The starting design is a 126-residue nanobody, modelled with all three of its CDR loops against an HTH cro/C1-type domain-containing protein from Bacillota. Its structure and every outcome below come from prediction, with no assay behind them.

Target: MKLDRIKLITEMARRRMTVVEMAKITGISRVTITNVRSGKSCSAAVGYAIAKALNMDPADLLETTED

Starting design: QVQLQESGGGLVQAGGSLRLSCAASGNTSGIFLMGWYRQAPGKERELVASILGGGLTFYADSVKGRFTISRDNAKNTVYLQMNSLKPEDTAVYYCAAGKESSLSGKWGSVSAMAYWGQGTQVTVSS

Here is the predicted structure of the unmutated complex.
Amino acid sequence: MKLDRIKLITEMARRRMTVVEMAKITGISRVTITNVRSGKSCSAAVGYAIAKALNMDPADLLETTED
Amino acid sequence: QVQLQESGGGLVQAGGSLRLSCAASGNTSGIFLMGWYRQAPGKERELVASILGGGLTFYADSVKGRFTISRDNAKNTVYLQMNSLKPEDTAVYYCAAGKESSLSGKWGSVSAMAYWGQGTQVTVSS
């Protein structure tokens, strides 16, 4: 699956949450978080954890396939 | 392969307590998400509690203040302390885990967890 990379980067910036801090909170590797922020696919578990670290509904972070 | 082994289920009277344990074994590299789900007869499996590798926890509203999830990262073990148990807590409780490279890909479902235990019965009598 892919997350909406612009929304992910924006919401992390709004919270002043760095890649290092997200890795600490979630237990996900910094490499994986960096890859997801660049638009690479992730597992559902990764997407769930990132959304929860941002206190967001996981569905709100998914890359939209509609125009 | 990851194997999850639950223990600690049983029969308890309303108001009582139980502590569930779940140990992960096998290829546990990359496990960062663990949790507990439950399924009562005739109902869908639902999230009870989950915990991230960094210690952040989440609870279903129906169990907040009564249940506590914790983990021992060195042992790849997650615990569910269940206090003030009610008859409506009666269900089969499943341990679940998610990896960075999980095979499950569907968003918005219980399949965020790629690995599941066999389940342990918790029965709360009035």
């Amino acid at each position: 699956m892919k997350l909406d990379r612009i929304k992910l980067i924006t919401e992390m910036a709004r919270r002043r949450m760095t890649v290092v801090e997200m890795a600490k909170i979630t237990g996900i590797s910094r490499v994986t978080i960096t890859n997801v922020r660049s638009g690479k696919s992730c597992s559902a578990a990764v997407g769930y954890a990132i959304a929860k670290a941002l206190n967001m509904d996981p569905a709100d972070l998914l890359e939209t396939t509609e125009d | 392969q990851v194997q999850l082994q639950e223990s600690g289920g049983g029969l308890v009277q309303a108001g009582g307590s139980l502590r569930l344990s779940c140990a992960a074994s096998g290829n546990t590299s990359g496990i960062f998400l663990m949790g507990w789900y439950r399924q009562a007869p005739g109902k869908e499996r639902e999230l009870v509690a989950s915990i991230l590798g960094g210690g952040l926890t989440f609870y279903a509203d129906s169990v907040k203040g009564r249940f506590t999830i914790s983990r021992d990262n060195a042992k790849n073990t997650v615990y569910l302390q269940m206090n003030s148990l009610k008859p409506e807590d009666t269900a089969v409780y499943y341990c679940a885990a998610g990896k960075e490279s999980s095979l499950s890909g569907k968003w918005g479902s219980v399949s965020a967890m790629a690995y599941w235990g066999q389940g342990t019965q918790v029965t709360v009598s009035s």

Residues are numbered sequentially along each chain, without an antibody numbering scheme. In CDR1, Phe32 and Leu33 rest against the target helix carrying Ala45 and Tyr48. CDR2 runs past target Ile25, Thr26 and Lys52. In CDR3, Glu100 hydrogen-bonds to target Ser29, Thr32 and Ser43, while Trp107 lies across a patch that includes target Met1, Tyr48 and Leu62. Each candidate edits the best design so far, called the parent.

The first candidate is Leu56Tyr + Ser101Val. Leu56 packs against target Ile25, and Ser101 has no steady contact. The model suggests poorer binding. Tyr56 still meets Ile25 and Val101 only grazes target Ser43, while the binder's Trp107 loses its packing on Tyr48. The new side chains seem to add too little to offset that loss.

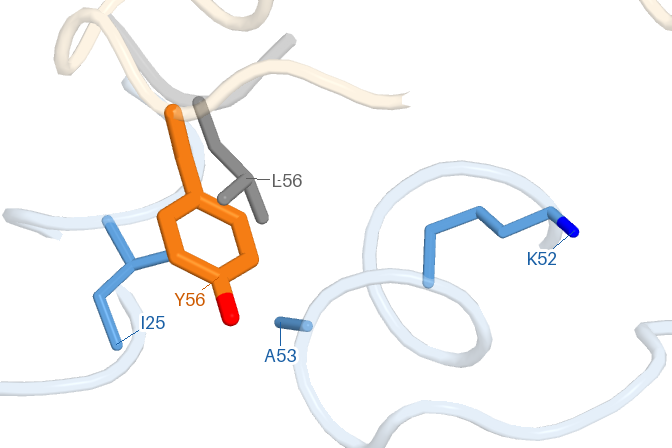
Leu56Tyr beside target Ile25, Lys52 and Ala53, with the old side chain gray, the new one orange and target residues blue. Each close-up shows one of several predicted models, with close polar atoms joined by dashes; only those that persist from model to model count as bonds in the text.

Next is Gly53Val + Gly105Ile. Gly53 makes a backbone-to-backbone hydrogen bond with target Thr26, and Gly105 brushes Met1. The predicted advantage goes to the parent by a wide margin, and the model cannot place the variant with confidence. Valine and isoleucine branch right next to the backbone, so either could disturb a turn that glycine makes easily.

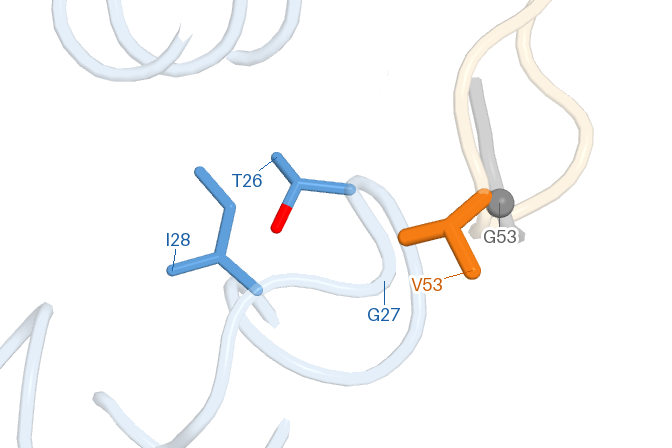
Gly53Val, laid onto the parent's pose, near target Thr26, Gly27 and Ile28.

Thr28Ile + Gly53Arg + Ser102Gly changes that hydrogen-bonding glycine along with Thr28, which has no steady contact, and Ser102, which grazes target Ser43. The modelled binder holds the target about as firmly as before. Arg53 packs on target Gly27 and bonds to its backbone, but the backbone bonds from binder positions 53 and 54 to Thr26 and Ile25 disappear. This looks like an even trade, and the parent stays.

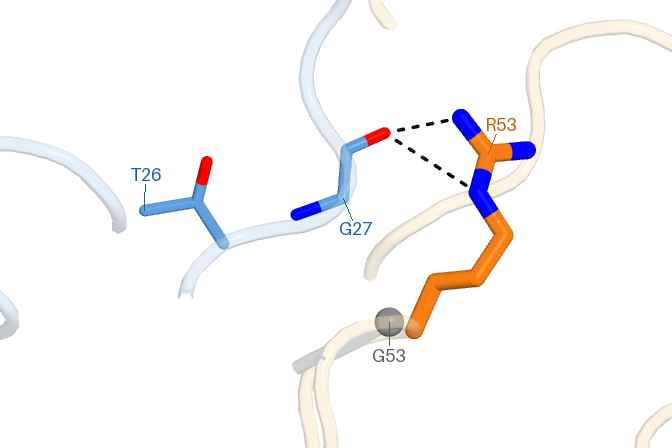
Gly53Arg next to target Thr26 and Gly27.

Phe32Trp + Leu33Val + Ala112Phe reworks the nonpolar middle of the interface. Phe32 covers target Gly27, Ile28, Ala45, Val46 and Ala49, while Leu33 and Ala112 both touch Tyr48, along with Ala45 and Ala44 respectively. This variant is predicted to bind far less tightly, and no reliable pose emerges. The two larger rings may crowd the site, or the shorter valine may leave a gap.

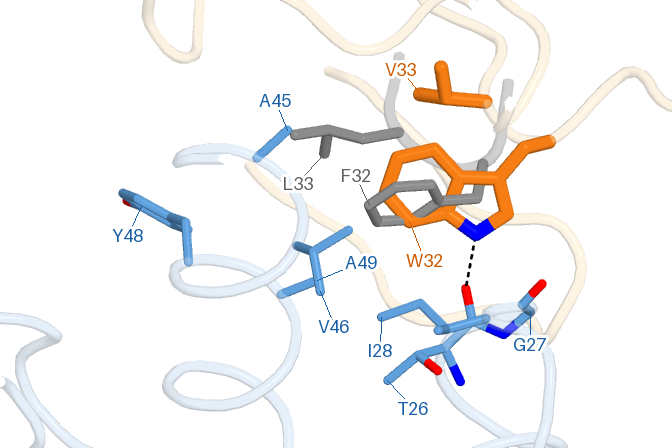
Phe32Trp + Leu33Val, with target Ile28, Ala45, Val46, Tyr48 and Ala49 among the residues drawn.

Phe32Leu + Gly53Arg + Phe58Pro alters the same phenylalanine, the glycine bonded to target Thr26, and Phe58, which leans on target Lys52. The prediction is better binding, and this becomes the parent. Leu32 keeps all the old partners except Ala49, Arg53 bonds to the Gly27 backbone, and the binder's Pro58 still meets Lys52. Nearby, Gly54 switches its backbone bond from target Ile25 to Thr26, and Leu56 gains packing on Lys52. CDR2 appears to settle into a better fit, though no single edit can take the credit.

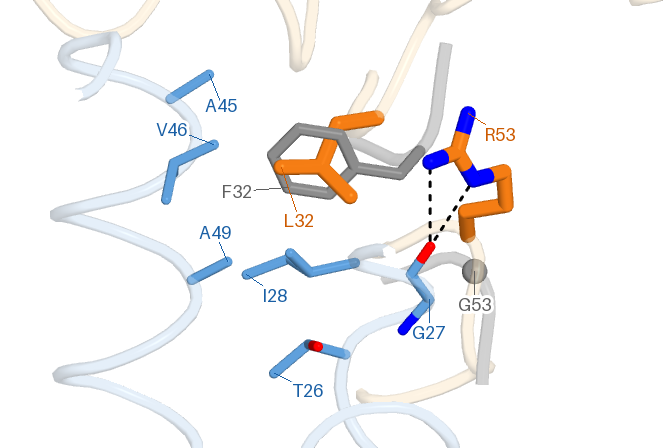
Phe32Leu + Gly53Arg around target Thr26, Gly27, Ile28, Ala45 and Val46.

Leu33Ala + Pro58Val + Leu103Ala replaces binder residues that pack on target Ala45 and Tyr48, on Lys52, and on Cys42, respectively. The parent has the predicted advantage. Ala33 makes no steady contact, and Val58 and Ala103 only skim the surface. The binder also loses the hydrogen bonds from Ser50 to Tyr48 and from Lys99 to Ser43. Leu56 picks up target Ala53, but trimming the leucines probably leaves the interface underfilled.

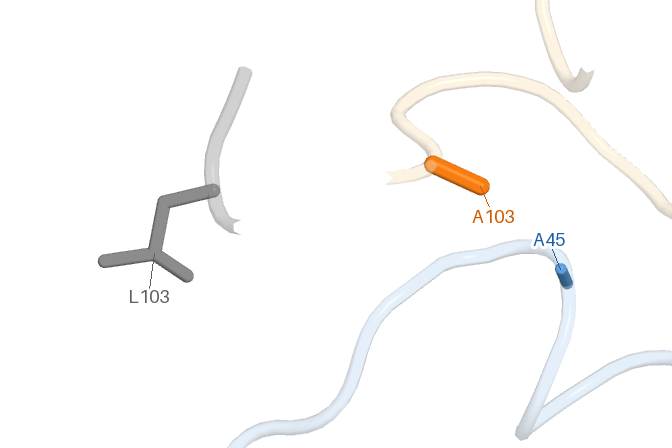
Leu103Ala near target Ala45, with the old binder laid onto the new pose.

In Leu32Asn + Arg53Gly, the outgoing leucine sits on target Gly27, Ile28, Ala45 and Val46, and the arginine bonds to Gly27. The computed hold on the target is far weaker, with no dependable pose. Glycine at 53 is compatible with the starting pose, so suspicion leans toward asparagine, which is about leucine's size but brings a polar amide to a greasy patch.

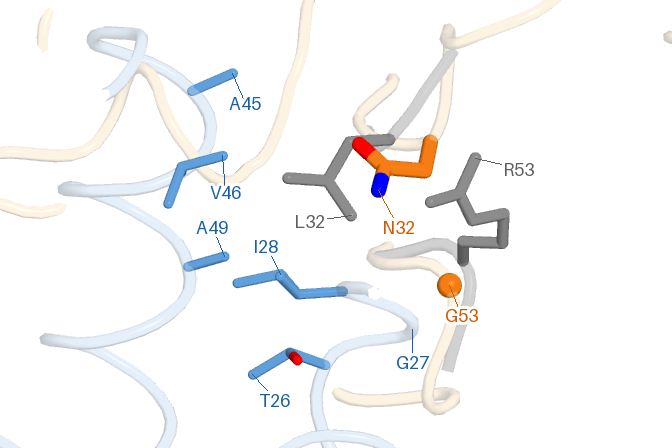
Leu32Asn + Arg53Gly on the parent's pose, near target Gly27, Ile28, Ala45 and Val46.

Thr28Ile + Ser109Pro changes a CDR1 residue and a CDR3 residue, neither in steady contact with the target. This variant should bind more tightly, by the model's estimate, and both edits are carried forward. The new residues make no steady contact either, so contacts don't explain the gain. Proline restricts the backbone and might help hold CDR3 in shape.

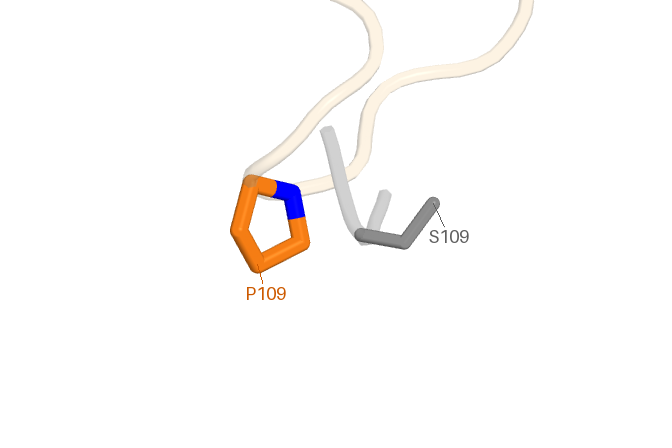
Ser109Pro, with no target residue close enough to draw.

Gly54Thr + Gly105Leu puts side chains on the glycine whose backbone bonds to target Thr26 and the one that brushes Met1. The model suggests much poorer binding and finds no convincing pose. Either site may lack room for a side chain, or need backbone angles that only glycine adopts comfortably.

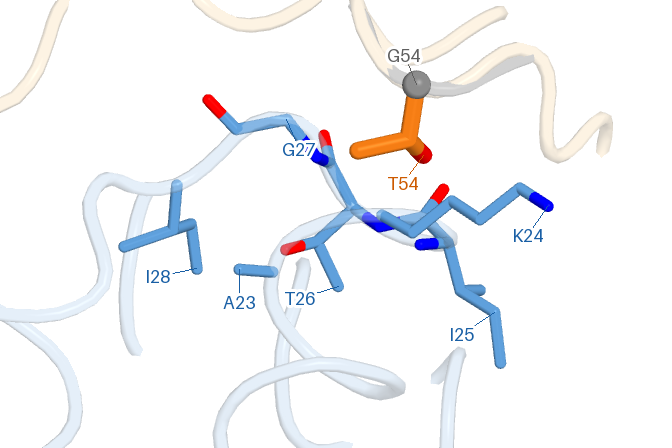
Gly54Thr on the parent's pose, beside the target stretch from Ala23 to Ile28.

Leu33Val + Arg53Phe + Lys99Arg involves the leucine on target Ala45 and Tyr48, the arginine on Gly27, and a lysine whose backbone bonds to Ser43. The prediction strongly favors the parent, and the variant's placement is uncertain. Phenylalanine cannot supply arginine's side-chain hydrogen bond, and valine may again fall short of Tyr48.

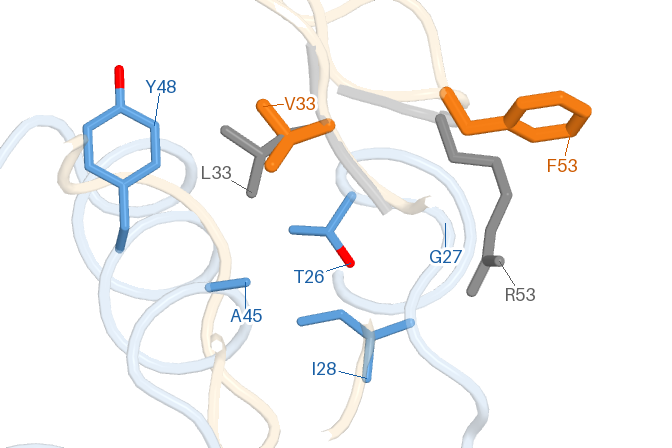
Arg53Phe + Leu33Val on the parent's pose, near target Gly27, Ala45 and Tyr48.

Gly55Thr + Ser102Ile edits two residues at the rim, which lightly touch target Ile25 and Ser43, respectively. The modelled binder holds on far less firmly and has no settled pose. Such faint contacts can hardly account for this, but the branched side chains may distort their loops.

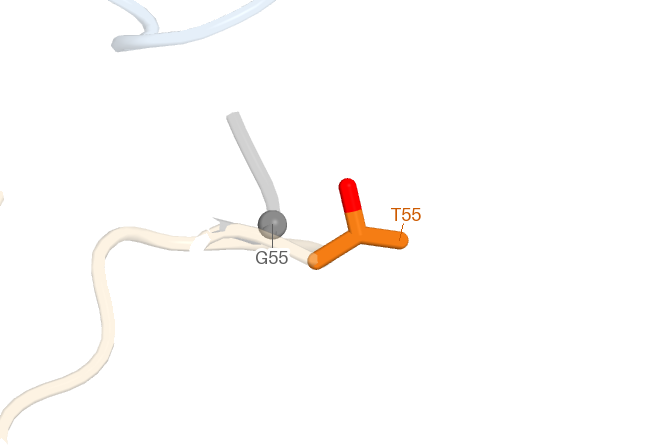
Gly55Thr on the parent's pose, with no target residue near enough to show.

Gly54Pro + Ser104Val + Gly105Arg replaces the glycine bonded to target Thr26 and two CDR3 residues that graze Ser43 and Met1. Binding is expected to be far weaker, and the model offers no trustworthy pose. Proline has no backbone NH to donate and far less freedom than glycine, while the other two edits add bulk to a loop that may have little room.

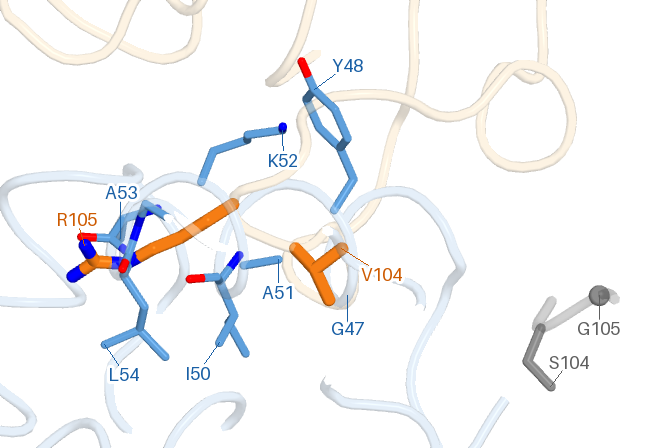
Gly105Arg + Ser104Val on the parent's pose, with the target stretch from Gly47 to Asn55, including Tyr48 and Lys52.

Lys99Arg + Ala114Asp pairs two CDR3 edits. Lys99 bonds to target Ser43 through its backbone, and Ala114 has no steady contact. The model suggests better binding, making this the new parent. Arg99 keeps the same bond and Asp114 stays off the target, so the contacts give no explanation. The opposite charges could steady the base of the loop, though that is a guess. The result also makes Lys99Arg a less likely culprit in its earlier combination.

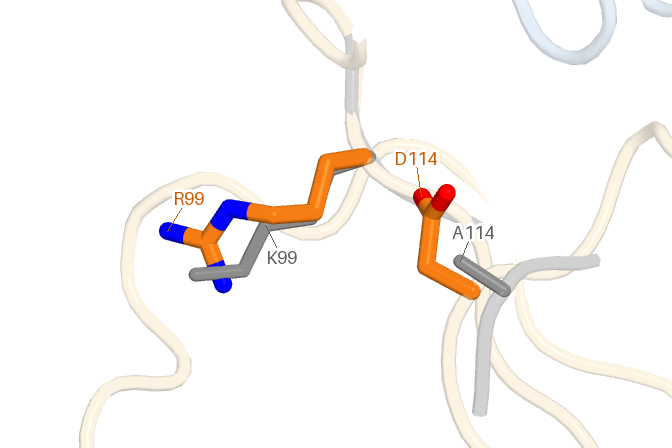
Lys99Arg + Ala114Asp, with no target residue close enough to appear.

Glu100Gly + Ser102Asn changes the serine that grazes target Ser43 and a glutamate that packs on Ile28 and Val46 while bonding to Ser29, Thr32 and Ser43. The parent has a large predicted advantage, and the variant cannot be placed reliably. Glycine removes the side chain behind most of that network, which is the likeliest cause, although Asn102 may contribute.

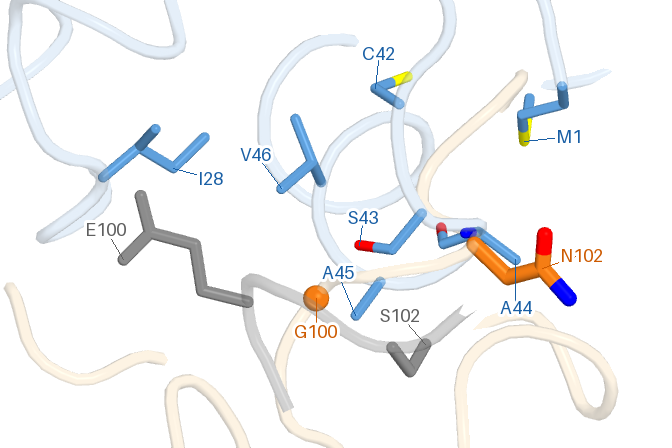
Glu100Gly + Ser102Asn on the parent's pose, near target Ile28, Ser43 and Val46.

In Leu56Ile + Ser104Val, the outgoing leucine packs on target Ile25 and Lys52, and the serine lightly touches Met1, Cys42 and Ala44. The computed hold is much less firm. Ile56 keeps Lys52 but trades Ile25 for Thr26 and Ala53, while Val104 lands on target Thr32. That change of partners suggests CDR3 has moved into a less favorable position.

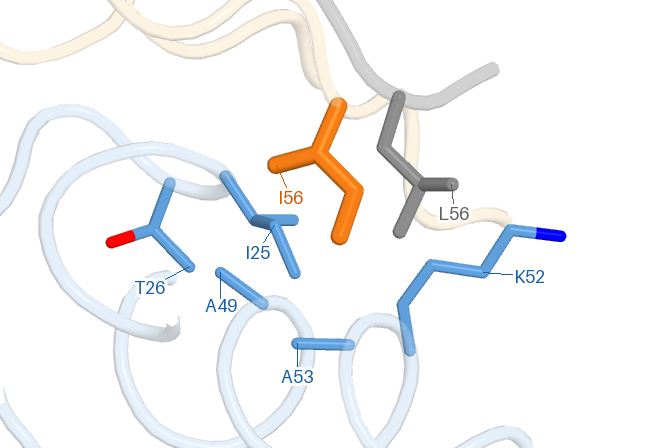
Leu56Ile among target Ile25, Thr26, Ala49, Lys52 and Ala53.

Leu56Lys + Ser104His edits the same two residues, with the same contacts at stake. This variant is predicted to bind far less tightly, and its pose is unresolved. Lysine would bring a positive charge close to target Lys52, and histidine is much bulkier than serine. Either could be responsible.

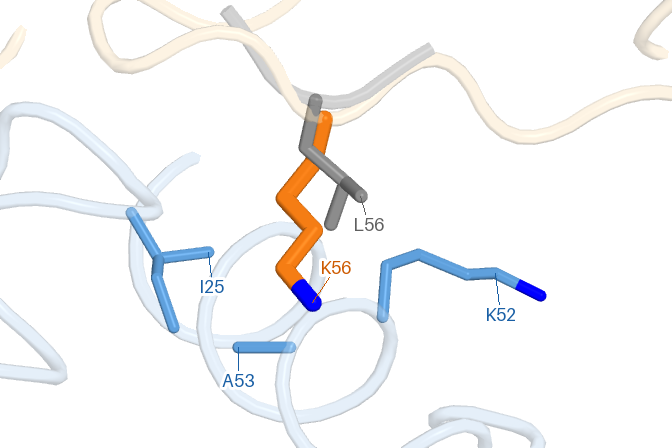
Leu56Lys on the parent's pose, beside target Ile25, Lys52 and Ala53.

Leu32Phe + Arg53Gly + Pro58Phe restores the starting residues at positions that now contact the target's Ile28 patch, Gly27 and Lys52. The model suggests much poorer binding. Phe32 regains Ala49 but lacks Gly27, and the backbone bonds from Gly53 and Gly54 return to target Thr26 and Ile25. Binder Leu56 loses Lys52 and framework Leu47 loses Tyr48, while Glu100 and Trp107 gain some packing. The Leu32, Arg53 and Pro58 combination thus appears to matter in this parent too.

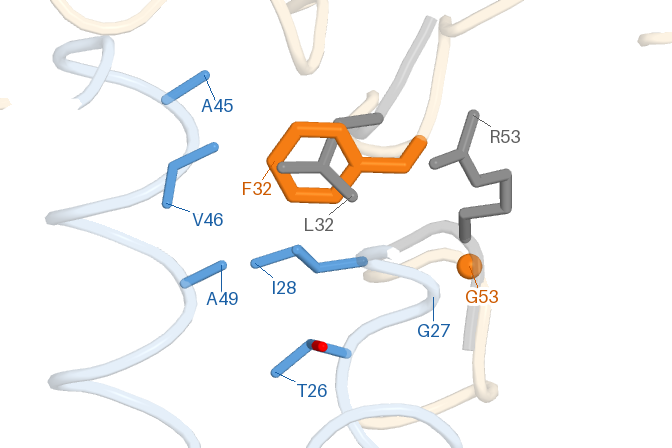
Leu32Phe + Arg53Gly near target Thr26, Gly27, Ile28, Val46 and Ala49.

Gly98Ile + Ser102His enlarges two CDR3 residues that skim target Ala45 and Ser43. The predicted advantage lies with the parent, by a lot. Ile98 packs on Ala45, His102 makes a backbone bond with Ala44, and Leu56 gains contacts too. However, binder Leu33 loses Ala45, Ser50 loses its packing on Tyr48, and Arg99 loses its bond to Ser43. The new contacts seem to displace more useful ones.

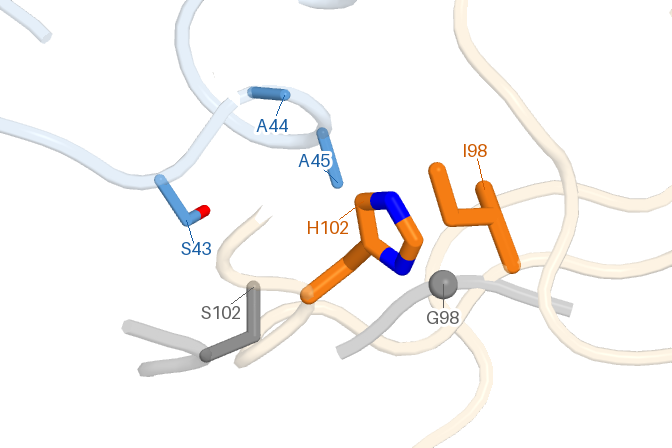
Ser102His + Gly98Ile beside target Ser43, Ala44 and Ala45.

The best design overall carries Thr28Ile + Phe32Leu + Gly53Arg + Phe58Pro + Lys99Arg + Ser109Pro + Ala114Asp. It is predicted to bind far better than the start, with a confidently modelled interface.

Final design: QVQLQESGGGLVQAGGSLRLSCAASGNISGILLMGWYRQAPGKERELVASILRGGLTPYADSVKGRFTISRDNAKNTVYLQMNSLKPEDTAVYYCAAGRESSLSGKWGPVSAMDYWGQGTQVTVSS

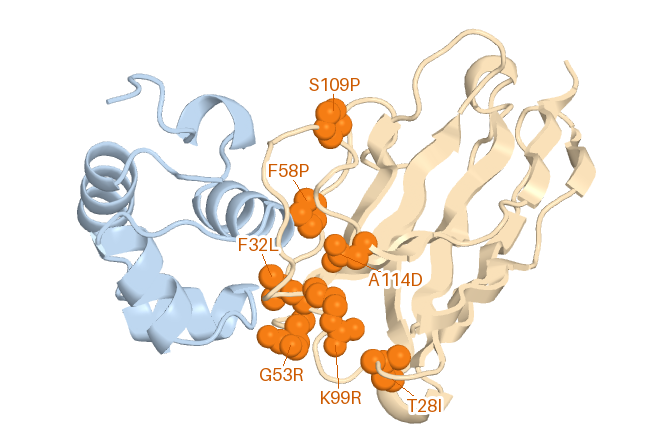
The whole final complex, with the target pale blue, the binder pale orange and the side chains that differ from the start as orange spheres.

For this target, the predictions favor moderately sized nonpolar side chains over Ile28, Ala45, Val46 and Ala49, supplied by binder Leu32, Leu33 and Leu52. Target Tyr48 is a hub, packed by Leu33, Leu47 and Trp107 and hydrogen-bonded by Ser50. At one edge, the favored CDR2 offers Arg53 and a flexible Gly54 to the backbone of target Gly27 and Thr26, with Leu56 and Pro58 against Lys52. At the other, it pays in the model to keep Glu100 bonded to target Ser29, Thr32 and Ser43. Away from the interface, the predictions favor the pairs Ile28 with Pro109 and Arg99 with Asp114, for reasons that remain unclear.

They disfavor candidates that shorten binder Leu33, make position 32 polar or very large, replace Leu56, or strip Glu100. They also disfavor added bulk at Gly54, Gly55, Gly98, Ser102, Ser104 and Gly105. These edits all came in combinations, so each warning is provisional, but the pattern suggests keeping the small loop residues small, even where they hardly touch the target.